The starting design is an 89-residue minibinder against a DUF1579 domain-containing protein from a Flavobacteriales bacterium.

Target: MDDTLILPDRLDTCMLHGFVPALHAHYLVCFAGDELNTLELVDARTGARMDLPYTFENGFQGVAVSPGSEQVLFFSSYDIPSWEAWYDHRADLITYHLTPGKGLAGMRTGHTFETGRFSIEEVVWVDDRSVAMKVYFGDQPDEVNAEKYTYLRVLLP

Starting design: MRRLLSRFFRFRVREIQIRGRRIRTTVELNDDGDYYIVLEYDPDDLRNVYYEIYDGDRLLDEGYVNARYKYRNPIGILRYILEEFDRRL

This is the structural model for those sequences.
């Protein structure tokens, strides 16, 4: 199904990164001047906006909703040299607790995390309280060198 | 030219179309909107991102880029494409 998406006026500097069904919201990456970007959520019905707490240079951004829709995790993950210039870590993550049926308005801040020397390729929830993370150190492995990925399990309160 | 494209113009997203899993975005590169880029990508698979750069009705460049390693978000991809285009001018 094809649709044309109309964003609120002040978000015409944003590009669509995806849709989060559990929040009924678009996930946007927006220009923040020079080489900086911000992450935004926009309610698909009302246009209400929620800023995520990161200002970042280019990188990999992802979102994952827990199986019971009790939490959502957002992350920004960087390769070299961006993390060496701005951060003492290679990725940022934040979680929110969700309130059924309330979309963005029902989001309550959970926890923030910073990684050390690894970047994130993928995050998958194991249950509503833990995630498995596919990570790498140094340069991102190519498809034929997948054995260089490390898999971690992280418990989230 | 390169500094003008990267430093002084404002990106303005004219249109976002969702076509199945693919997102097609038209981004104006100057105030008049006659210099623009169309970017088409699957947000879950950024290895083959398609683009077209226009001056009015004239297609200036088109192609595919692999954003796998550095620019795995739509704005990062856009910046990379424009930097590569400028380098060839």

The binder's first strand runs along the target's N-terminal stretch, while its second helix covers target Met15, Val29 and Phe31. All structures and binding changes here come from a computer model, not from experiments. Substitutions always refer to the binder, and each variant is built on the best design so far, the incumbent.

What does R2P/F8M/Y71R/I75V do? Binder Arg2 and Phe8 have no lasting contacts, Tyr71 touches target Asn58, and Ile75 covers target Met15, Val29, Cys30, Phe31 and Asn37.

Prediction: The variant outperforms in silico and becomes the incumbent. Val75 keeps target Met15 and Val29, Pro2 grazes target Glu35, and Met8 and Arg71 find no stable partner. Contacts are mostly lost, leaving the gain unexplained.

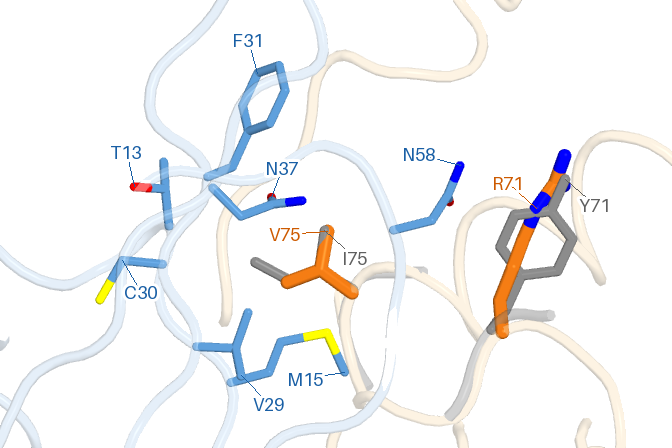
I75V and Y71R with target Met15, Val29 and Asn58; old side chains are gray, new ones orange and target residues blue. Each close-up shows one of several predicted models, with close polar atoms joined by dashes; the description keeps to bonds found in a majority of the models.

How does F11Q/R68A/R72H/V75F fare? Binder Phe11 touches target Thr13 and Phe31, Arg68 is peripheral, Arg72 pairs with target Glu121, and Val75 rests on target Met15 and Val29.

Prediction: Predicted affinity is far lower, with no reliable placement of the binder. Crowding at position 75 or a lost salt bridge could contribute.

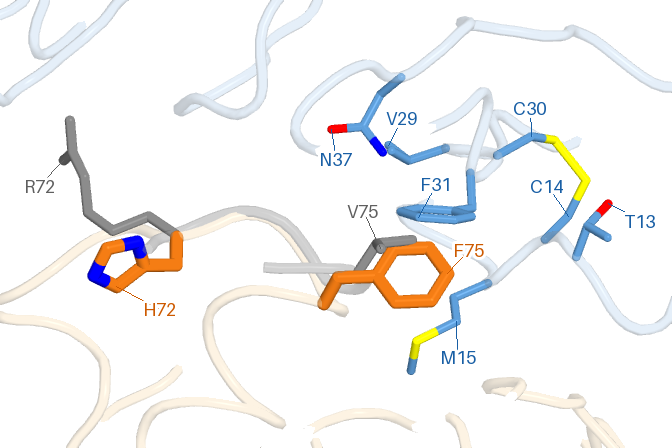
V75F and R72H with target Met15, Val29 and Phe31.

What about R12L/I18M/P74A/R79E? Binder Arg12 touches target Asp12, Ile18 meets target Asp3 and Leu16, Pro74 lies against target Met15 and His17, and Arg79 touches target Glu35.

Prediction: The set is predicted to be very harmful, and the complex becomes uncertain. Glu79 may repel target Glu35, although its effect is not isolated.

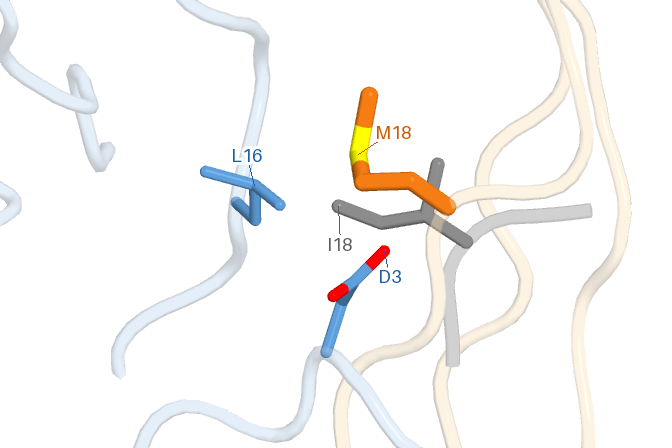
I18M with target Asp3 and Leu16.

What follows from R3K/T25Q? Binder Arg3 grazes target Glu35, and Thr25, on the second strand, touches target Met15.

Prediction: This variant is predicted to bind worse and is dropped. Lys3 has no lasting contact, while Gln25 adds packing against target Leu16 and a hydrogen bond to its backbone. These contacts do not readily explain the decline.

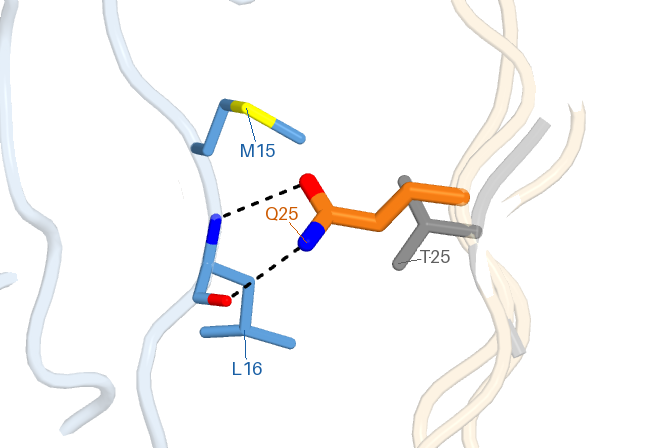
T25Q with target Met15 and Leu16.

How does T25I/N73L compare? Binder Thr25 touches target Met15, while loop residue Asn73 meets target Val29 and hydrogen-bonds to the backbone of target Gly59.

Prediction: It badly underperforms in silico, without a dependable binding geometry. Leucine cannot make side-chain hydrogen bonds, which may matter at position 73.

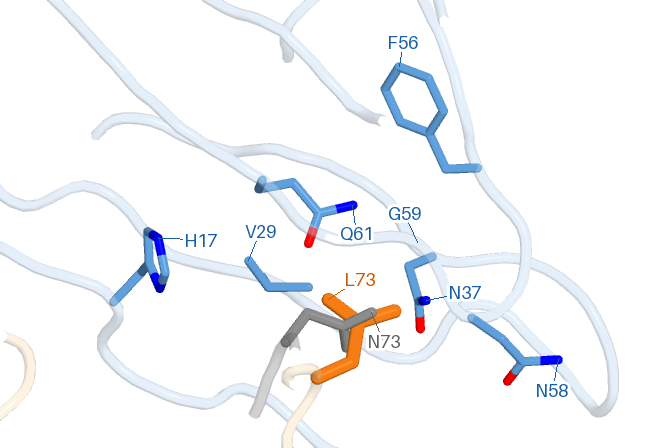
N73L with target Val29, Gly59 and Gln61.

What does R10S/T25Q bring? Binder Arg10, in a loop, has no stable partner, and Thr25 still touches target Met15.

Prediction: Predicted affinity is higher, and both substitutions are kept. Gln25 again bonds to the backbone of target Leu16. Ser10 brushes target Thr13, with which binder Phe11 now forms a backbone hydrogen bond. Since T25Q lost alongside R3K, the accompanying substitution appears to matter, perhaps by letting this loop settle differently.

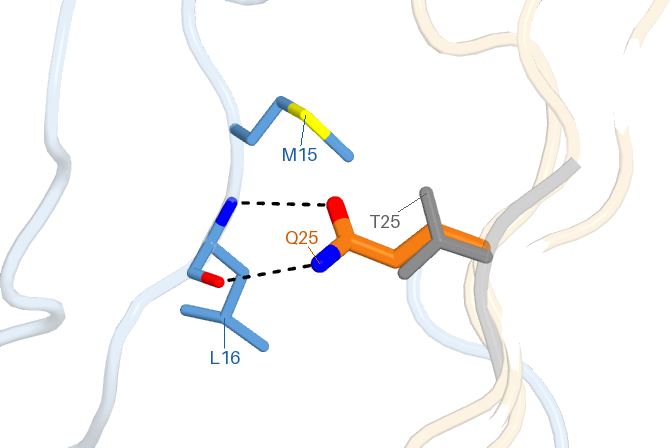
T25Q beside target Met15 and Leu16.

What happens with F9P/R79K? Binder Phe9 touches target Phe31 and Gly33. Arg79, in the second helix, bonds to the backbone of target Asp34 and pairs with target Glu35.

Prediction: The pair is predicted to be helpful and is carried forward. Lys79 preserves both polar interactions, Pro9 keeps target Phe31, and binder Asn73 gains a hydrogen bond to target Asn58. Proline may steady its loop, but neither substitution is tested alone.

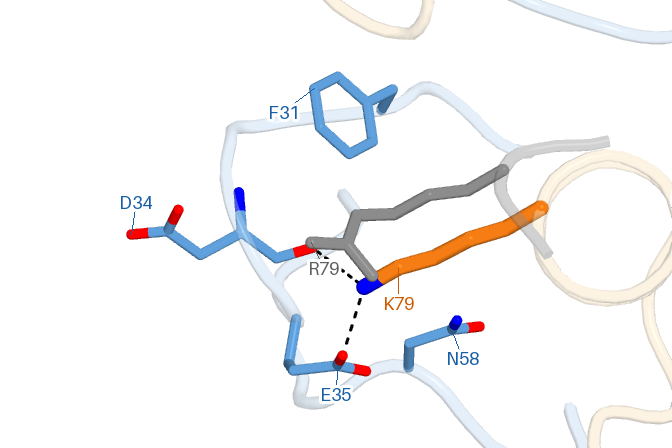
R79K with target Asp34 and Glu35.

How does F11V/R68L/Y69F/N73K perform? Binder Phe11 lies along target Thr13 to Met15, Arg68 and Tyr69 reach target Gln140, and Asn73 hydrogen-bonds to target Asn58 and Gly59.

Prediction: It is predicted to bind far worse and cannot be placed reliably. Valine may cover too little surface, and lysine may fit poorly in asparagine's polar niche.

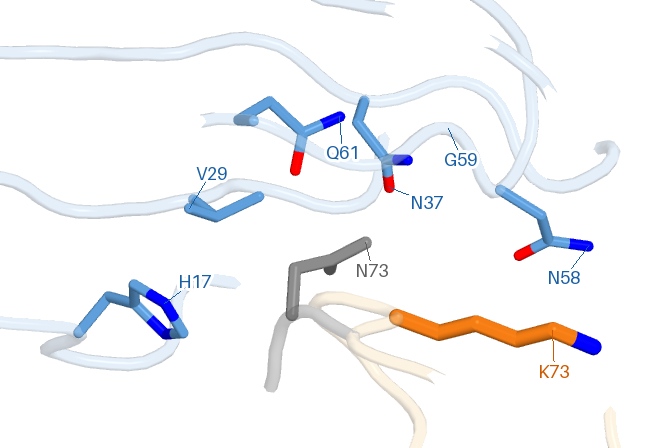
N73K with target Val29, Asn58, Gly59 and Gln61.

What is the effect of E28V/K79R? Binder Glu28, on the second strand, forms a salt bridge with target Arg10, as Lys79 does with target Glu35.

Prediction: Predicted affinity is much lower. Arg79 retains its bridge, whereas Val28 loses contact. Because earlier incumbents carried Arg79, the missing charge at position 28 is the likelier cause.

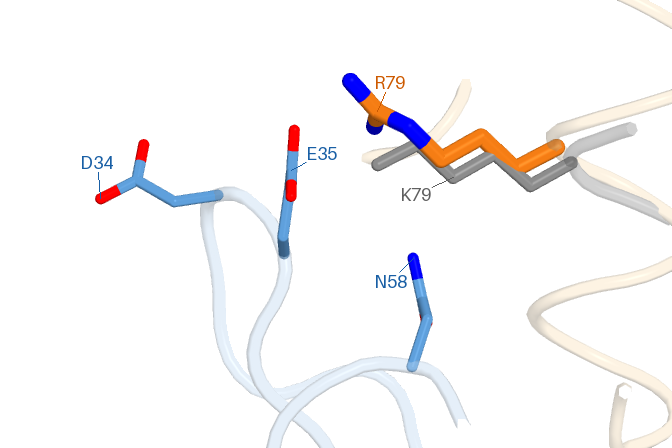
K79R with target Asp34 and Glu35.

Where does F11V/R12N/E28D/G76L lead? Binder Phe11 lines target Thr13 to Met15, Arg12 and Glu28 pair with target Asp12 and Arg10 respectively, and Gly76 grazes target Asn58.

Prediction: The variant underperforms heavily in silico. The binder shifts, with Val11 on target Phe31 and Leu76 on target Asn58 and Gly59. Both salt bridges vanish, plausibly because Asn12 is neutral and Asp28 too short.

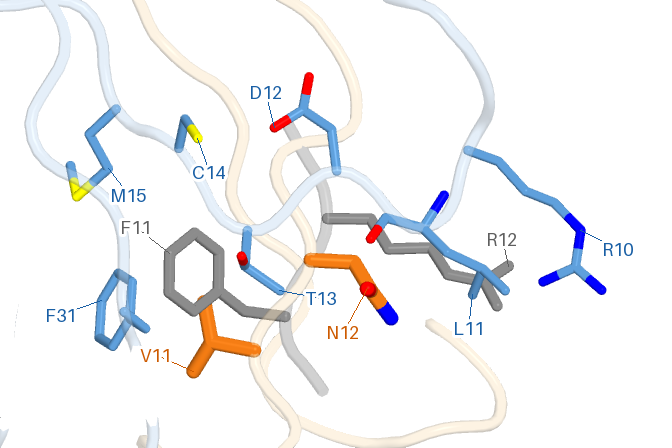
F11V and R12N with target Asp12, Thr13 and Phe31.

What comes of L39I/L78P? Binder Leu39, on the third strand, brushes target Met15, and Leu78 rests against that same residue.

Prediction: The pair is predicted to be severely harmful, leaving no trustworthy complex. Proline lacks a backbone amide hydrogen and probably disrupts the second helix.

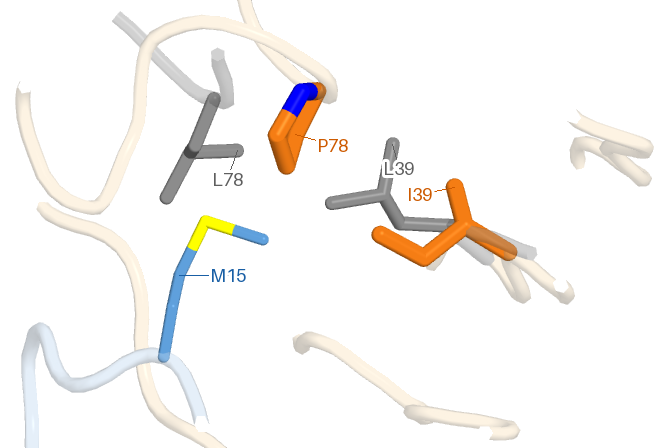
L78P and L39I with target Met15.

How does L39M/L46W fare? Binder Leu39 only just reaches target Met15, and loop residue Leu46 has no regular partner.

Prediction: Predicted affinity is about unchanged, so the incumbent stays. Met39 settles against target Met15 and Trp46 against target His17, but the extra packing brings no evident benefit.

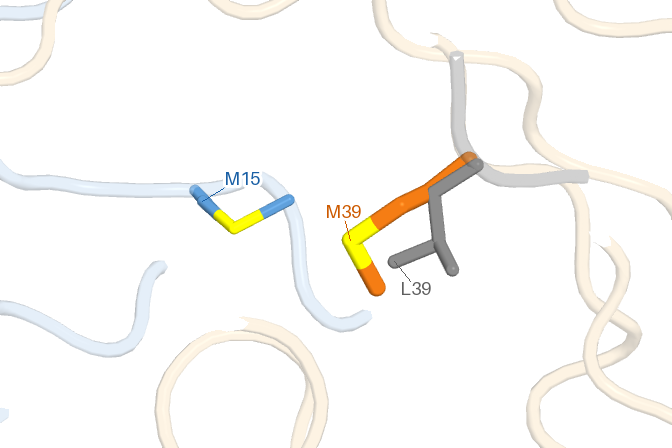
L39M with target Met15.

What does Y41V/G76D do? Binder Tyr41 hydrogen-bonds to the backbone of target Leu16, and Gly76 skims target Asn58.

Prediction: The pair is predicted to be harmless, but is not adopted. Val41 loses contact, while Asp76 hydrogen-bonds to target Asn37. Either the tyrosine bond is dispensable or gains offset its loss.

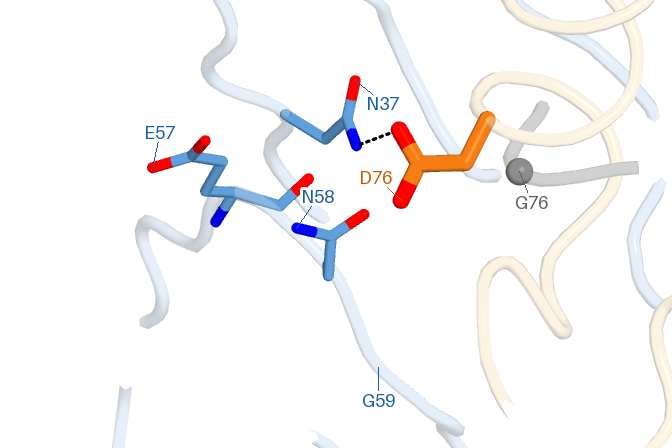
G76D with target Asn37 and Asn58.

What about Q25K/L39Q? Both binder positions border target Met15, and Gln25 also bonds to the backbone of target Leu16.

Prediction: This variant is predicted to bind much worse, with its position unresolved. Burying a charge and another polar group beside these hydrophobic residues may be costly.

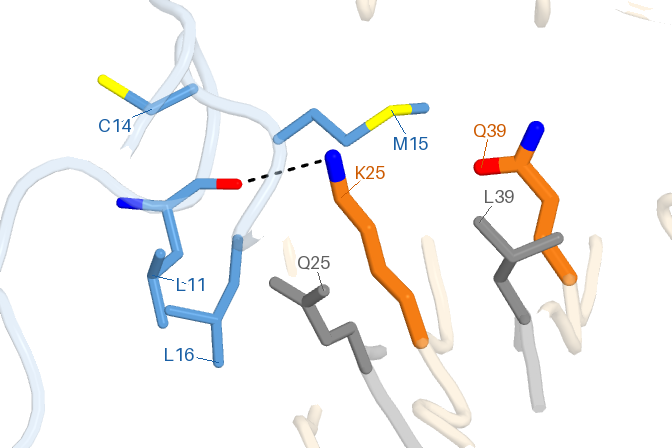
Q25K and L39Q with target Met15 and Leu16.

How does R12A/R72K compare? Binder Arg12 pairs with target Asp12 but lies near the like-charged target Arg10. Arg72 touches target Phe60 and pairs with target Glu121.

Prediction: It roughly ties in silico, and the incumbent remains. Ala12 touches target Arg10, and Lys72 grazes target Gly59. Both bridges disappear, suggesting neither is essential, though reduced repulsion may compensate.

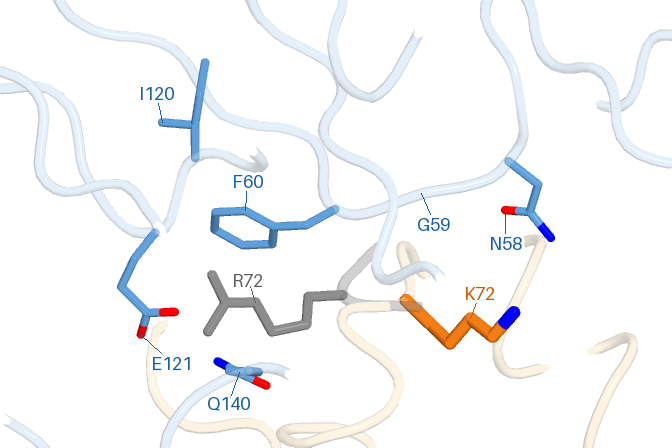
R72K with target Gly59, Phe60 and Glu121.

What happens with I18A/L39D? Binder Ile18 and Leu39 lightly touch target Leu16 and Met15 respectively.

Prediction: Predicted affinity is far lower. Ala18 gains a backbone hydrogen bond with target Asp3, but binder Pro9 and Phe11 lose target Phe31 and Thr13 respectively. Asp39 puts a charge beside target Met15, which may unsettle the interface.

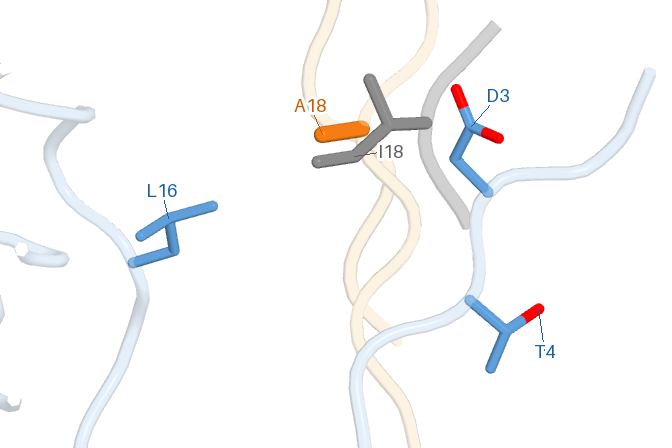
I18A with target Asp3 and Leu16.

The best design is R2P/F8M/F9P/R10S/T25Q/Y71R/I75V/R79K. It is predicted to bind far better than the start, with a confidently modelled interface.

Final design: MPRLLSRMPSFRVREIQIRGRRIRQTVELNDDGDYYIVLEYDPDDLRNVYYEIYDGDRLLDEGYVNARYKRRNPVGILKYILEEFDRRL

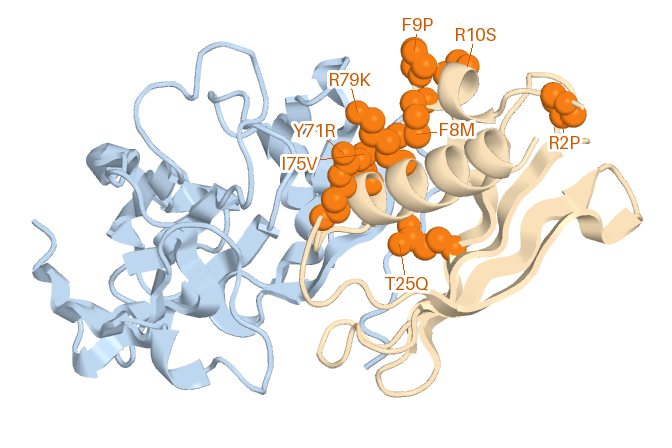
The final complex, with the target pale blue, the binder pale orange and substituted side chains as orange spheres.

The predictions favor hydrophobic cover for target Met15, Leu16, Val29 and Phe31. The binder supplies it through Met8, Pro9, aromatic Phe11, aliphatic Val13, Ile16 and Ile23, and helical Pro74, Val75 and Leu78. Around this patch, they favor neutral amides at binder positions 25 and 73 to bond with the target backbone, glutamate at 28 to reach target Arg10, and a positive side chain at 79 facing target Glu35. Binder positions 12, 41, 46 and 72 appear more forgiving.

Since substitutions always came in groups, the cautions are inferences: the predictions disfavor proline at binder position 78, a bulky ring at 75, an acid at 79, smaller side chains at 11, and polar or charged ones at 39.